# Tuning a nanobody against a DUF86 domain-containing protein

The target, a DUF86 domain-containing protein: MSERDQKLFLEDILEAIERIEEYTDSMDYEDFLEDRKTVDAILKNLENIGEAVKNLSEDIKEDHQEVHWKKIAGMRDKLIHGYFGVNPQIVWETVQTRIPELKIHIKKILSEIN

The starting nanobody: QVQLQESGGGLVQAGGSLRLSCAKSGRDSRILYIGWFRQAPGKEREFVAAIAVPDDETNYADSVKGRFTILRDKGMNTAYLQMNSLEPEDTAVYYCAAVDWITPSEEDVDFWGQGTQVTVSS

This is the structural model for those sequences.
Amino acid sequence: MSERDQKLFLEDILEAIERIEEYTDSMDYEDFLEDRKTVDAILKNLENIGEAVKNLSEDIKEDHQEVHWKKIAGMRDKLIHGYFGVNPQIVWETVQTRIPELKIHIKKILSEIN
Amino acid sequence: QVQLQESGGGLVQAGGSLRLSCAKSGRDSRILYIGWFRQAPGKEREFVAAIAVPDDETNYADSVKGRFTILRDKGMNTAYLQMNSLEPEDTAVYYCAAVDWITPSEEDVDFWGQGTQVTVSS
Repeated sequence: MSERDQKLFLEDILEAIERIEEYTDSMDYEDFLEDRKTVDAILKNLENIGEAVKNLSEDIKEDHQEVHWKKIAGMRDKLIHGYFGVNPQIVWETVQTRIPELKIHIKKILSEIN
Repeated sequence: QVQLQESGGGLVQAGGSLRLSCAKSGRDSRILYIGWFRQAPGKEREFVAAIAVPDDETNYADSVKGRFTILRDKGMNTAYLQMNSLEPEDTAVYYCAAVDWITPSEEDVDFWGQGTQVTVSS
């Protein structure tokens, strides 16, 4: 896999993050809980992030251990095949906290490759 | 840093009850699940129960549904596992777990307690 391929996977992650942010923009929590289409769209983008992380090189992951790469990489399988139903309140918390943190780290990694 | 301390384990006869406690301390307030796992001798650690911190939604392993209840006391930062109708197969070391992730799978656990032994005699 080339460095160009790694950049594309990182850009895919960033695009999925930006879609999640767009879908939840101007929503409050009560609106979100009743908007099943938005919840499903967020979950799909979380799955896409997990899939893209599986394709990232171990060198990138070792250099950026502040990111929970193993948890992210397993996310698609757990969201699709997990024993637990998806808790919308926990999805909301993830969008409000974890997603912005990941965005910062992905942008930093992208700047280091260029 | 989150620290977990279990208590309440012990020896009980089959059909009996025990209540485990897990005291959570530390400054990390981002925990999304508190749960219990157990490990019987010679077996892999397995999920028992979890409670979601934001809304107290509960999930249970099929083997304990209807017998075990997970509860939280927000004011005391404590989670409880009420175990009723205990069977010898429930004999295990029980571990409290704290998860800051969207799913409470064993691989996603961020903090583990040291464990408390539960022994169910026949």

The site is mostly helical. The target offers a hydrophobic patch (Ile72, Met75, Leu79, Ile90, Val91), basic side chains (Lys71, Lys78, Arg98) and a loop carrying Tyr83, Phe84 and Asn87. All three binder CDRs reach it. Numbering is sequential along each chain and follows no antibody scheme. The structures and effects on binding are a prediction model's plausible guesses, and none has been measured.

## CDR1 and CDR3 against the helices

Round 1 brings Leu32Gln/Thr103Arg/Asp108Pro, which is predicted to hurt binding badly. In the starting design, binder Leu32 rests against target Ile90 and Glu93. Binder Thr103 and Asp108 both meet target Lys78, the aspartate forming a salt bridge while also making a backbone hydrogen bond to target Lys71. The variant cannot be placed reliably. Adding positive charge and removing negative charge beside a lysine looks unfavorable, but no single substitution can be blamed.

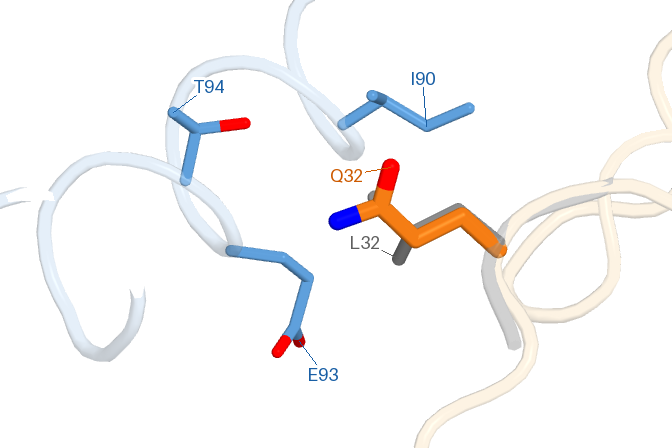
Leu32Gln, laid onto the earlier pose, with the old side chain gray, the new one orange, and target Ile90, Glu93 and Thr94 blue. Only one of the repeated predictions is pictured each time, with dashes for its possible hydrogen bonds; a bond that most other predictions lack is treated as absent in the text.

If the binder takes on Leu32Pro/Asp108Pro in round 2, its engagement is expected to be severely impaired. No dependable binding mode emerges. Proline restricts the backbone and supplies neither leucine's reach nor aspartate's charge, so either loop could be suffering.

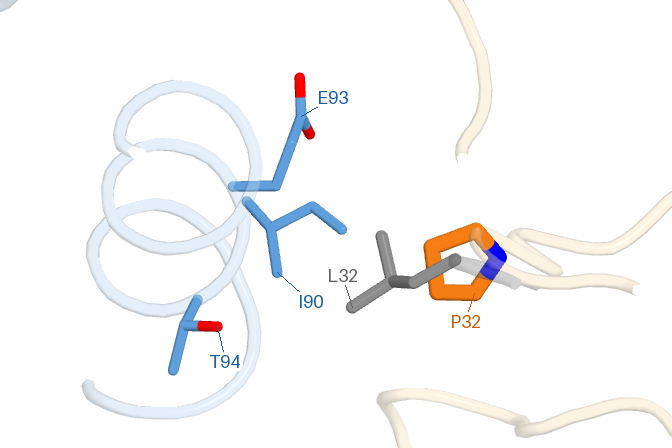
Leu32Pro, laid onto the earlier pose, with target Ile90, Glu93 and Thr94.

Should the binder carry Trp101Phe, as in round 3, its predicted affinity falls sharply. The tryptophan lies against target Lys71, Ile72 and Arg98, and with phenylalanine the docking becomes uncertain. An aromatic ring alone is apparently insufficient. The larger indole probably spans the isoleucine and the long stems of the basic side chains better.

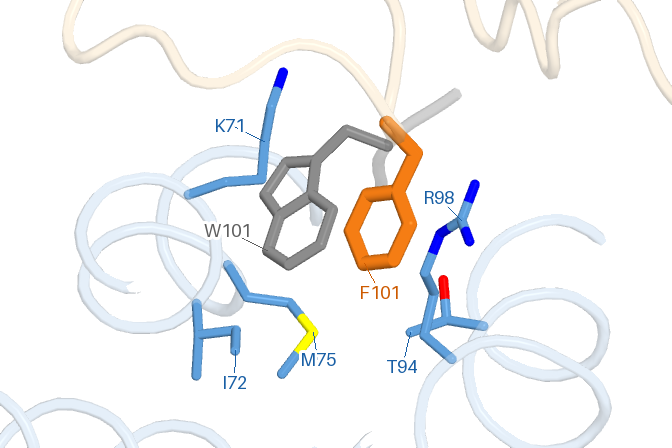
Trp101Phe among target Lys71, Ile72, Met75 and Arg98.

In round 4, modelled binding by the Asp108Asn variant trails that of the starting design. Asparagine keeps the backbone hydrogen bond to target Lys71 and leans on that residue, but loses the salt bridge and packing with target Lys78. Binder Pro54 also leaves target Gln89. Since the side chain hardly changes size, the missing charge is the likely cause.

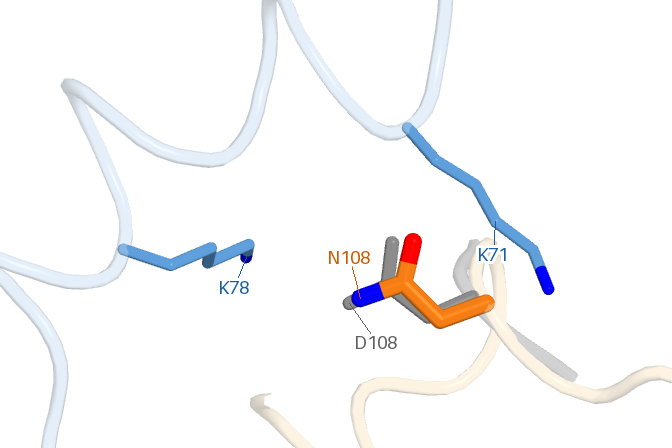
Asp108Asn with target Lys71 and Lys78.

## The hydrophobic patch and the neighboring loop

Judged against the starting design, round 5's Tyr33Asp/Ala52Val has a far looser predicted hold. Binder Tyr33 originally covers target Ile90, while binder Ala52 just grazes target Asn87 and Ile90. The variant has no trustworthy placement. A carboxylate beside isoleucine, crowding by valine, or both could be responsible.

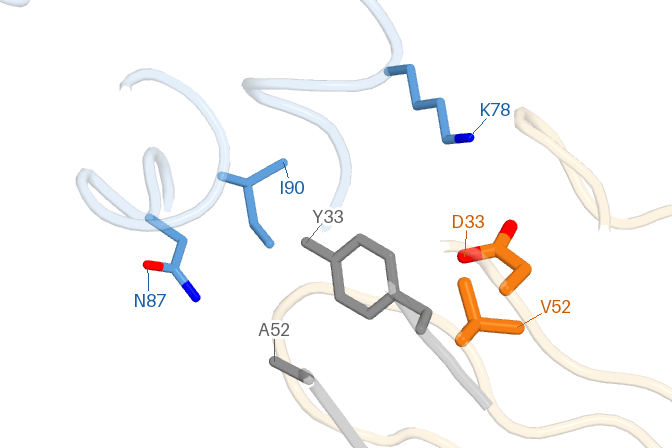
Tyr33Asp/Ala52Val with target Lys78, Asn87 and Ile90.

Let's talk about Ala52Val/Trp101Tyr, round 6. It greatly hurts computed binding and leaves the complex poorly defined. Tyrosine may share phenylalanine's trouble replacing the indole, although the accompanying valine prevents a clean reading.

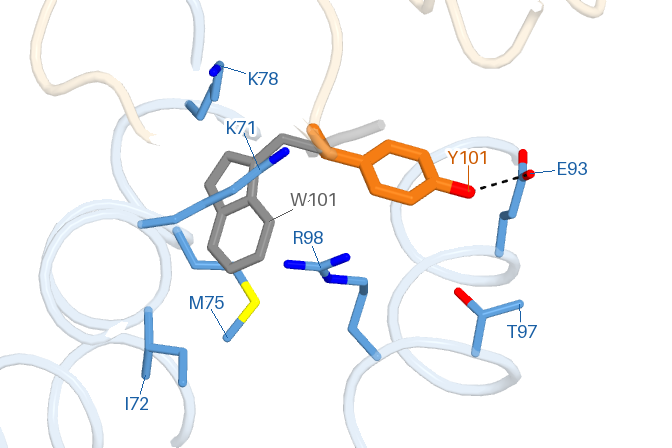
Trp101Tyr among target Lys71, Ile72, Met75 and Arg98.

If the binder takes on Pro104Val in round 7, its engagement is predicted to be enhanced. Valine sits against target Phe84 as proline does, and the gains appear nearby: binder Tyr33 reaches target Phe84, binder Thr103 meets target Leu79, and binder Ser105 hydrogen-bonds to target Lys78. Releasing proline's constraint may let CDR3 settle while keeping a hydrophobic contact. This becomes the best design so far.

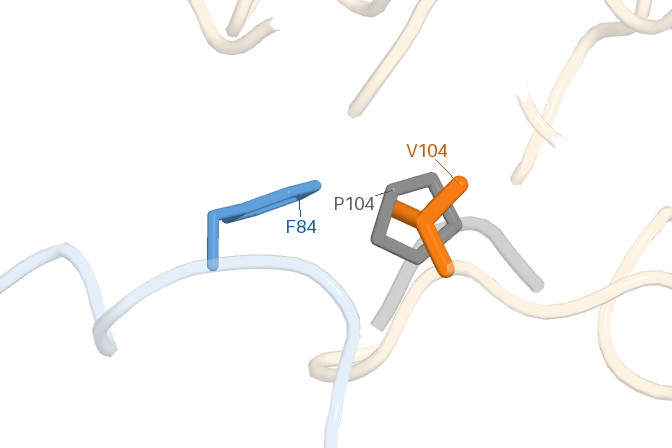
Pro104Val beside target Phe84.

## The polar margins and the helical face

Should this new design carry Leu32Glu/Asp108Trp, as in round 8, its computed affinity drops steeply. There is no reliable complex to inspect. Plausibly, glutamate is repelled by target Glu93, while tryptophan puts uncharged bulk where the salt bridge to target Lys78 belongs.

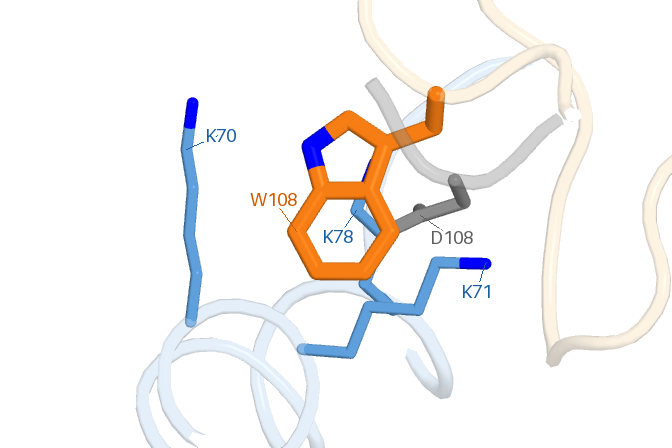
Asp108Trp with target Lys70, Lys71 and Lys78.

Predicted binding by round 9's Ser105Ala variant resembles that of the best design so far. Alanine still touches target Lys78 but gives up the hydrogen bond, which suggests that this bond contributes little. Serine stays.

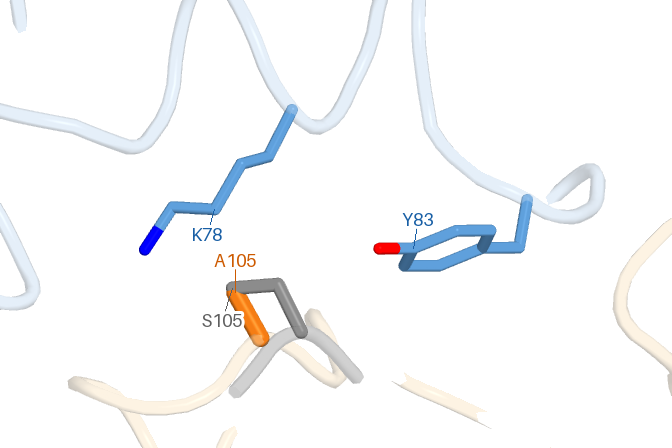
Ser105Ala with target Lys78 and Tyr83.

Judged against the best design so far, Thr58Pro/Glu107Asp in round 10 has a firmer modelled hold. Binder position 58 has no lasting target contact before or after. The shorter acid at 107 loses a salt bridge to target Lys78 and only brushes that residue and Lys71, while binder Arg30 gains a hydrogen bond to target Thr97. These contacts do not clearly explain the gain. Both substitutions are carried forward.

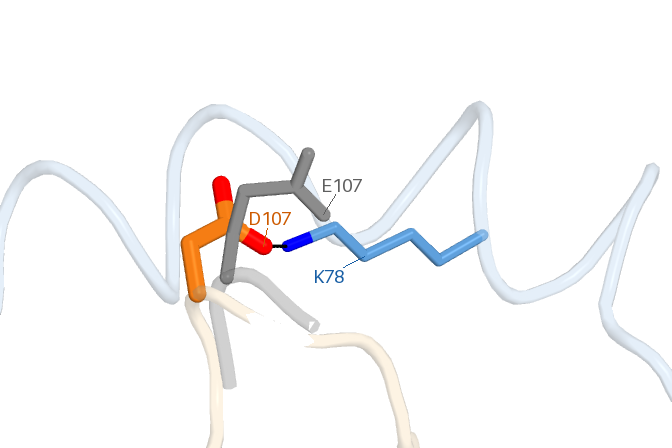
Glu107Asp beside target Lys78.

Round 11 brings Trp101Gln, which is predicted to hurt binding severely. The binder no longer finds a convincing position. A flexible polar amide presumably cannot replace the broad surface that tryptophan lays against target Lys71, Ile72 and Arg98.

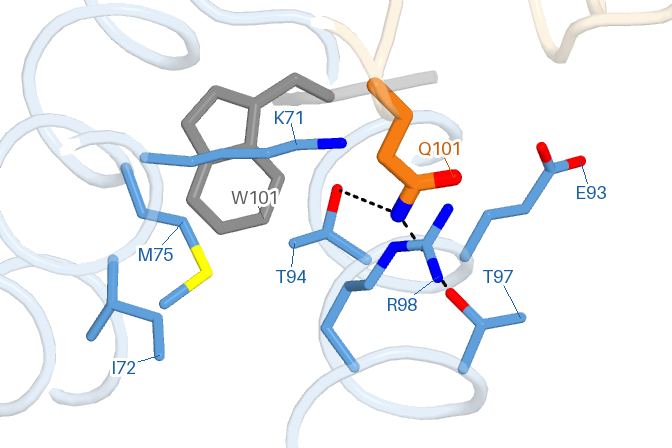
Trp101Gln among target Lys71, Ile72, Met75 and Arg98.

## CDR2 and the target loop

If the binder takes on Ile31Leu/Asp55Asn/Asp100Gln in round 12, its engagement is expected to improve. Neither residue at binder position 31 makes steady contact with the target. Binder Asn55 preserves the hydrogen bonds to target Asn87 and Gln89, and binder Gln100 keeps the backbone hydrogen bond to target Arg98 but loses the salt bridge. Binder Arg30 also lets go of target Thr97. Neutral amides may cost less to strip of water than acids, but the contacts show no obvious gain and the effects cannot be separated. All three substitutions are kept.

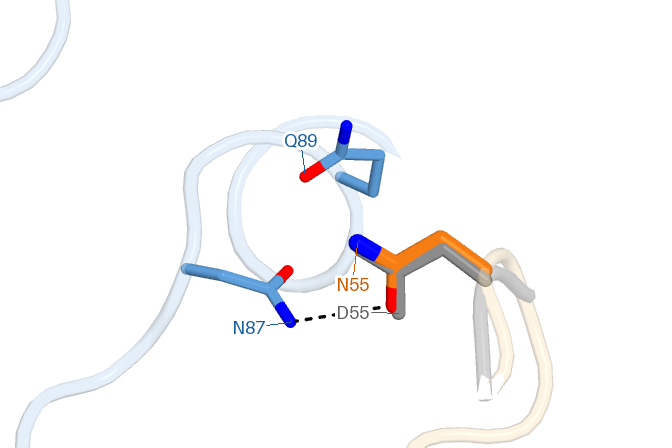
Asp55Asn with target Asn87 and Gln89.

Should the binder carry Ala50Lys, as in round 13, its predicted affinity falls a long way. The small alanine tucks against target Phe84, whereas the lysine variant has no credible docking. A long, charged chain probably fits poorly so close to that ring.

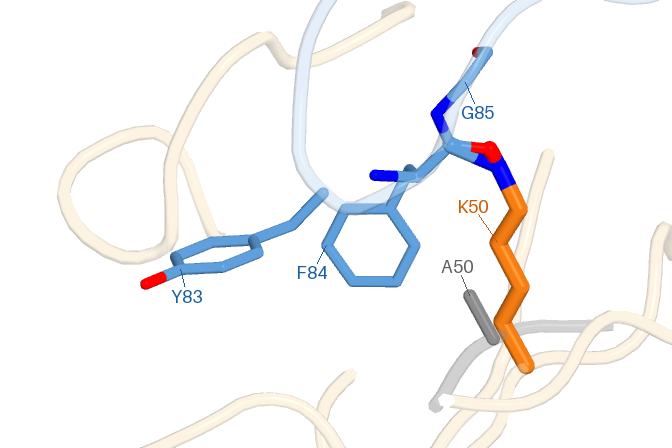
Ala50Lys with target Tyr83, Phe84 and Gly85.

## Contacts across the CDRs

In round 14, computed binding by Arg30His/Leu32Ser/Asp108Ser trails that of the best design so far. Histidine loses the arginine's salt bridge to target Glu101, along with its potentially repulsive approach to target Arg98. Binder Ser32 keeps target Ile90 but loses Glu93, and binder Ser108 gives up target Lys78 and merely skims Lys71. CDR2 also sheds contacts with target Gln89 and Ile90. New packing by binder Phe37 and Val104 against target Tyr83 apparently does not compensate.

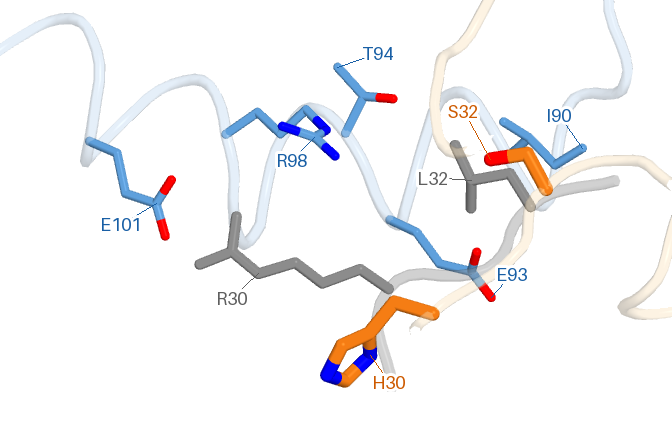
Arg30His/Leu32Ser with target Ile90, Glu93, Arg98 and Glu101.

Judged against the best design so far, round 15's Trp101Glu/Asp107Gly has a much looser predicted hold, and its placement is uncertain. By now the tryptophan also contacts target Met75, while binder Asp107 is marginal to the interface. The earlier single substitutions make loss of the indole the main suspect, though glycine could also loosen the loop.

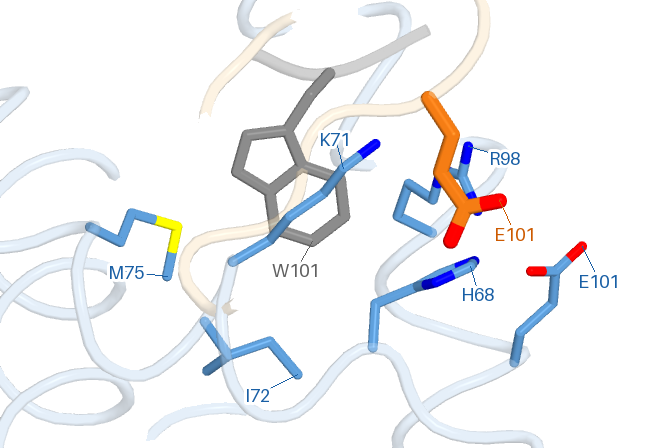
Trp101Glu, laid onto the earlier pose, with target Lys71, Ile72, Met75 and Arg98.

Let's talk about Ser105Tyr, round 16. It leaves predicted binding about the same. Tyrosine trades the hydrogen bond to target Lys78 for one to the backbone of target His81, and lies against target Lys78, Gly82 and Tyr83. Binder Glu57 gains packing with target Asn87, and binder Asp107 a salt bridge to target Lys78. Extra contacts need not bring a net benefit, and serine is retained.

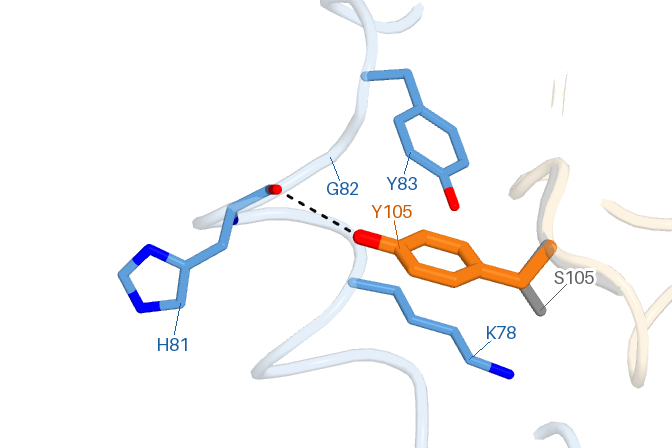
Ser105Tyr with target Lys78, His81, Gly82 and Tyr83.

If the binder takes on Leu32Arg in round 17, its engagement is expected to be badly impaired. Although target Glu93 offers an opposite charge, no well-defined complex results. Leucine's compact hydrophobic fit against target Ile90 probably matters more than a possible ion pair.

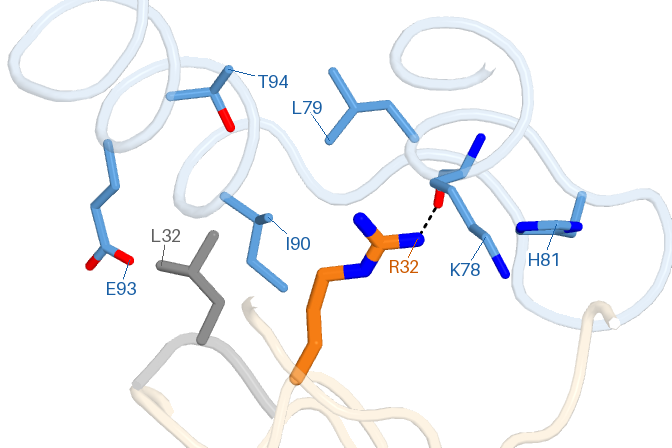
Leu32Arg with target Ile90, Glu93 and Thr94.

Should the binder carry Arg30Asp/Asn55Thr/Gln100Trp, as in round 18, its modelled affinity drops sharply. With no reliable placement, the causes are conjecture. Aspartate could repel target Glu101, threonine may not reach target Asn87 and Gln89, and tryptophan may crowd the backbone hydrogen bond to target Arg98.

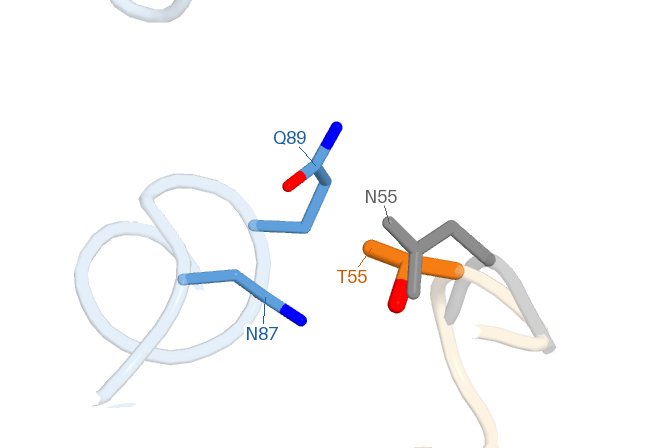
Asn55Thr, laid onto the earlier pose, with target Asn87 and Gln89.

## The whole interface

The best design overall comes from round 12. It carries Ile31Leu/Asp55Asn/Thr58Pro/Asp100Gln/Pro104Val/Glu107Asp and is predicted to bind far better than the start, with a confidently modelled interface.

Its sequence: QVQLQESGGGLVQAGGSLRLSCAKSGRDSRLLYIGWFRQAPGKEREFVAAIAVPNDEPNYADSVKGRFTILRDKGMNTAYLQMNSLEPEDTAVYYCAAVQWITVSEDDVDFWGQGTQVTVSS

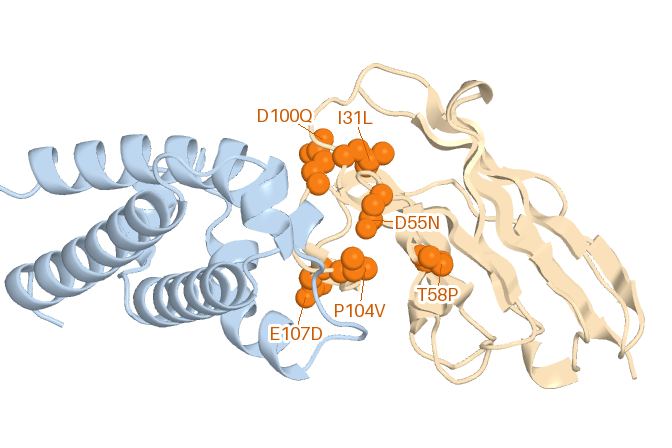
The final complex, with the target pale blue, the binder pale orange and side chains that differ from the start as orange spheres.

The predictions favor a hydrophobic CDR3 center with acidic support. Binder Trp101 covers target Lys71, Ile72, Met75 and Arg98, and every variant lacking it fares much worse. Binder Ile102, never varied, lies across the hydrophobic patch, and valine is preferred to proline at 104. Aspartate at 108 is favored opposite target Lys78, whereas the salt bridges from binder positions 100 and 107 appear dispensable. Position 105 accepts serine, alanine or tyrosine.

Outside CDR3, the predictions favor binder Leu32 against target Ile90, a small residue at 50 beside target Phe84 and, less certainly, tyrosine at 33 and a hydrogen-bonding side chain at 55. They argue against shrinking the binder's Trp101, neutralizing its Asp108, or putting long charged side chains at positions 32 and 50.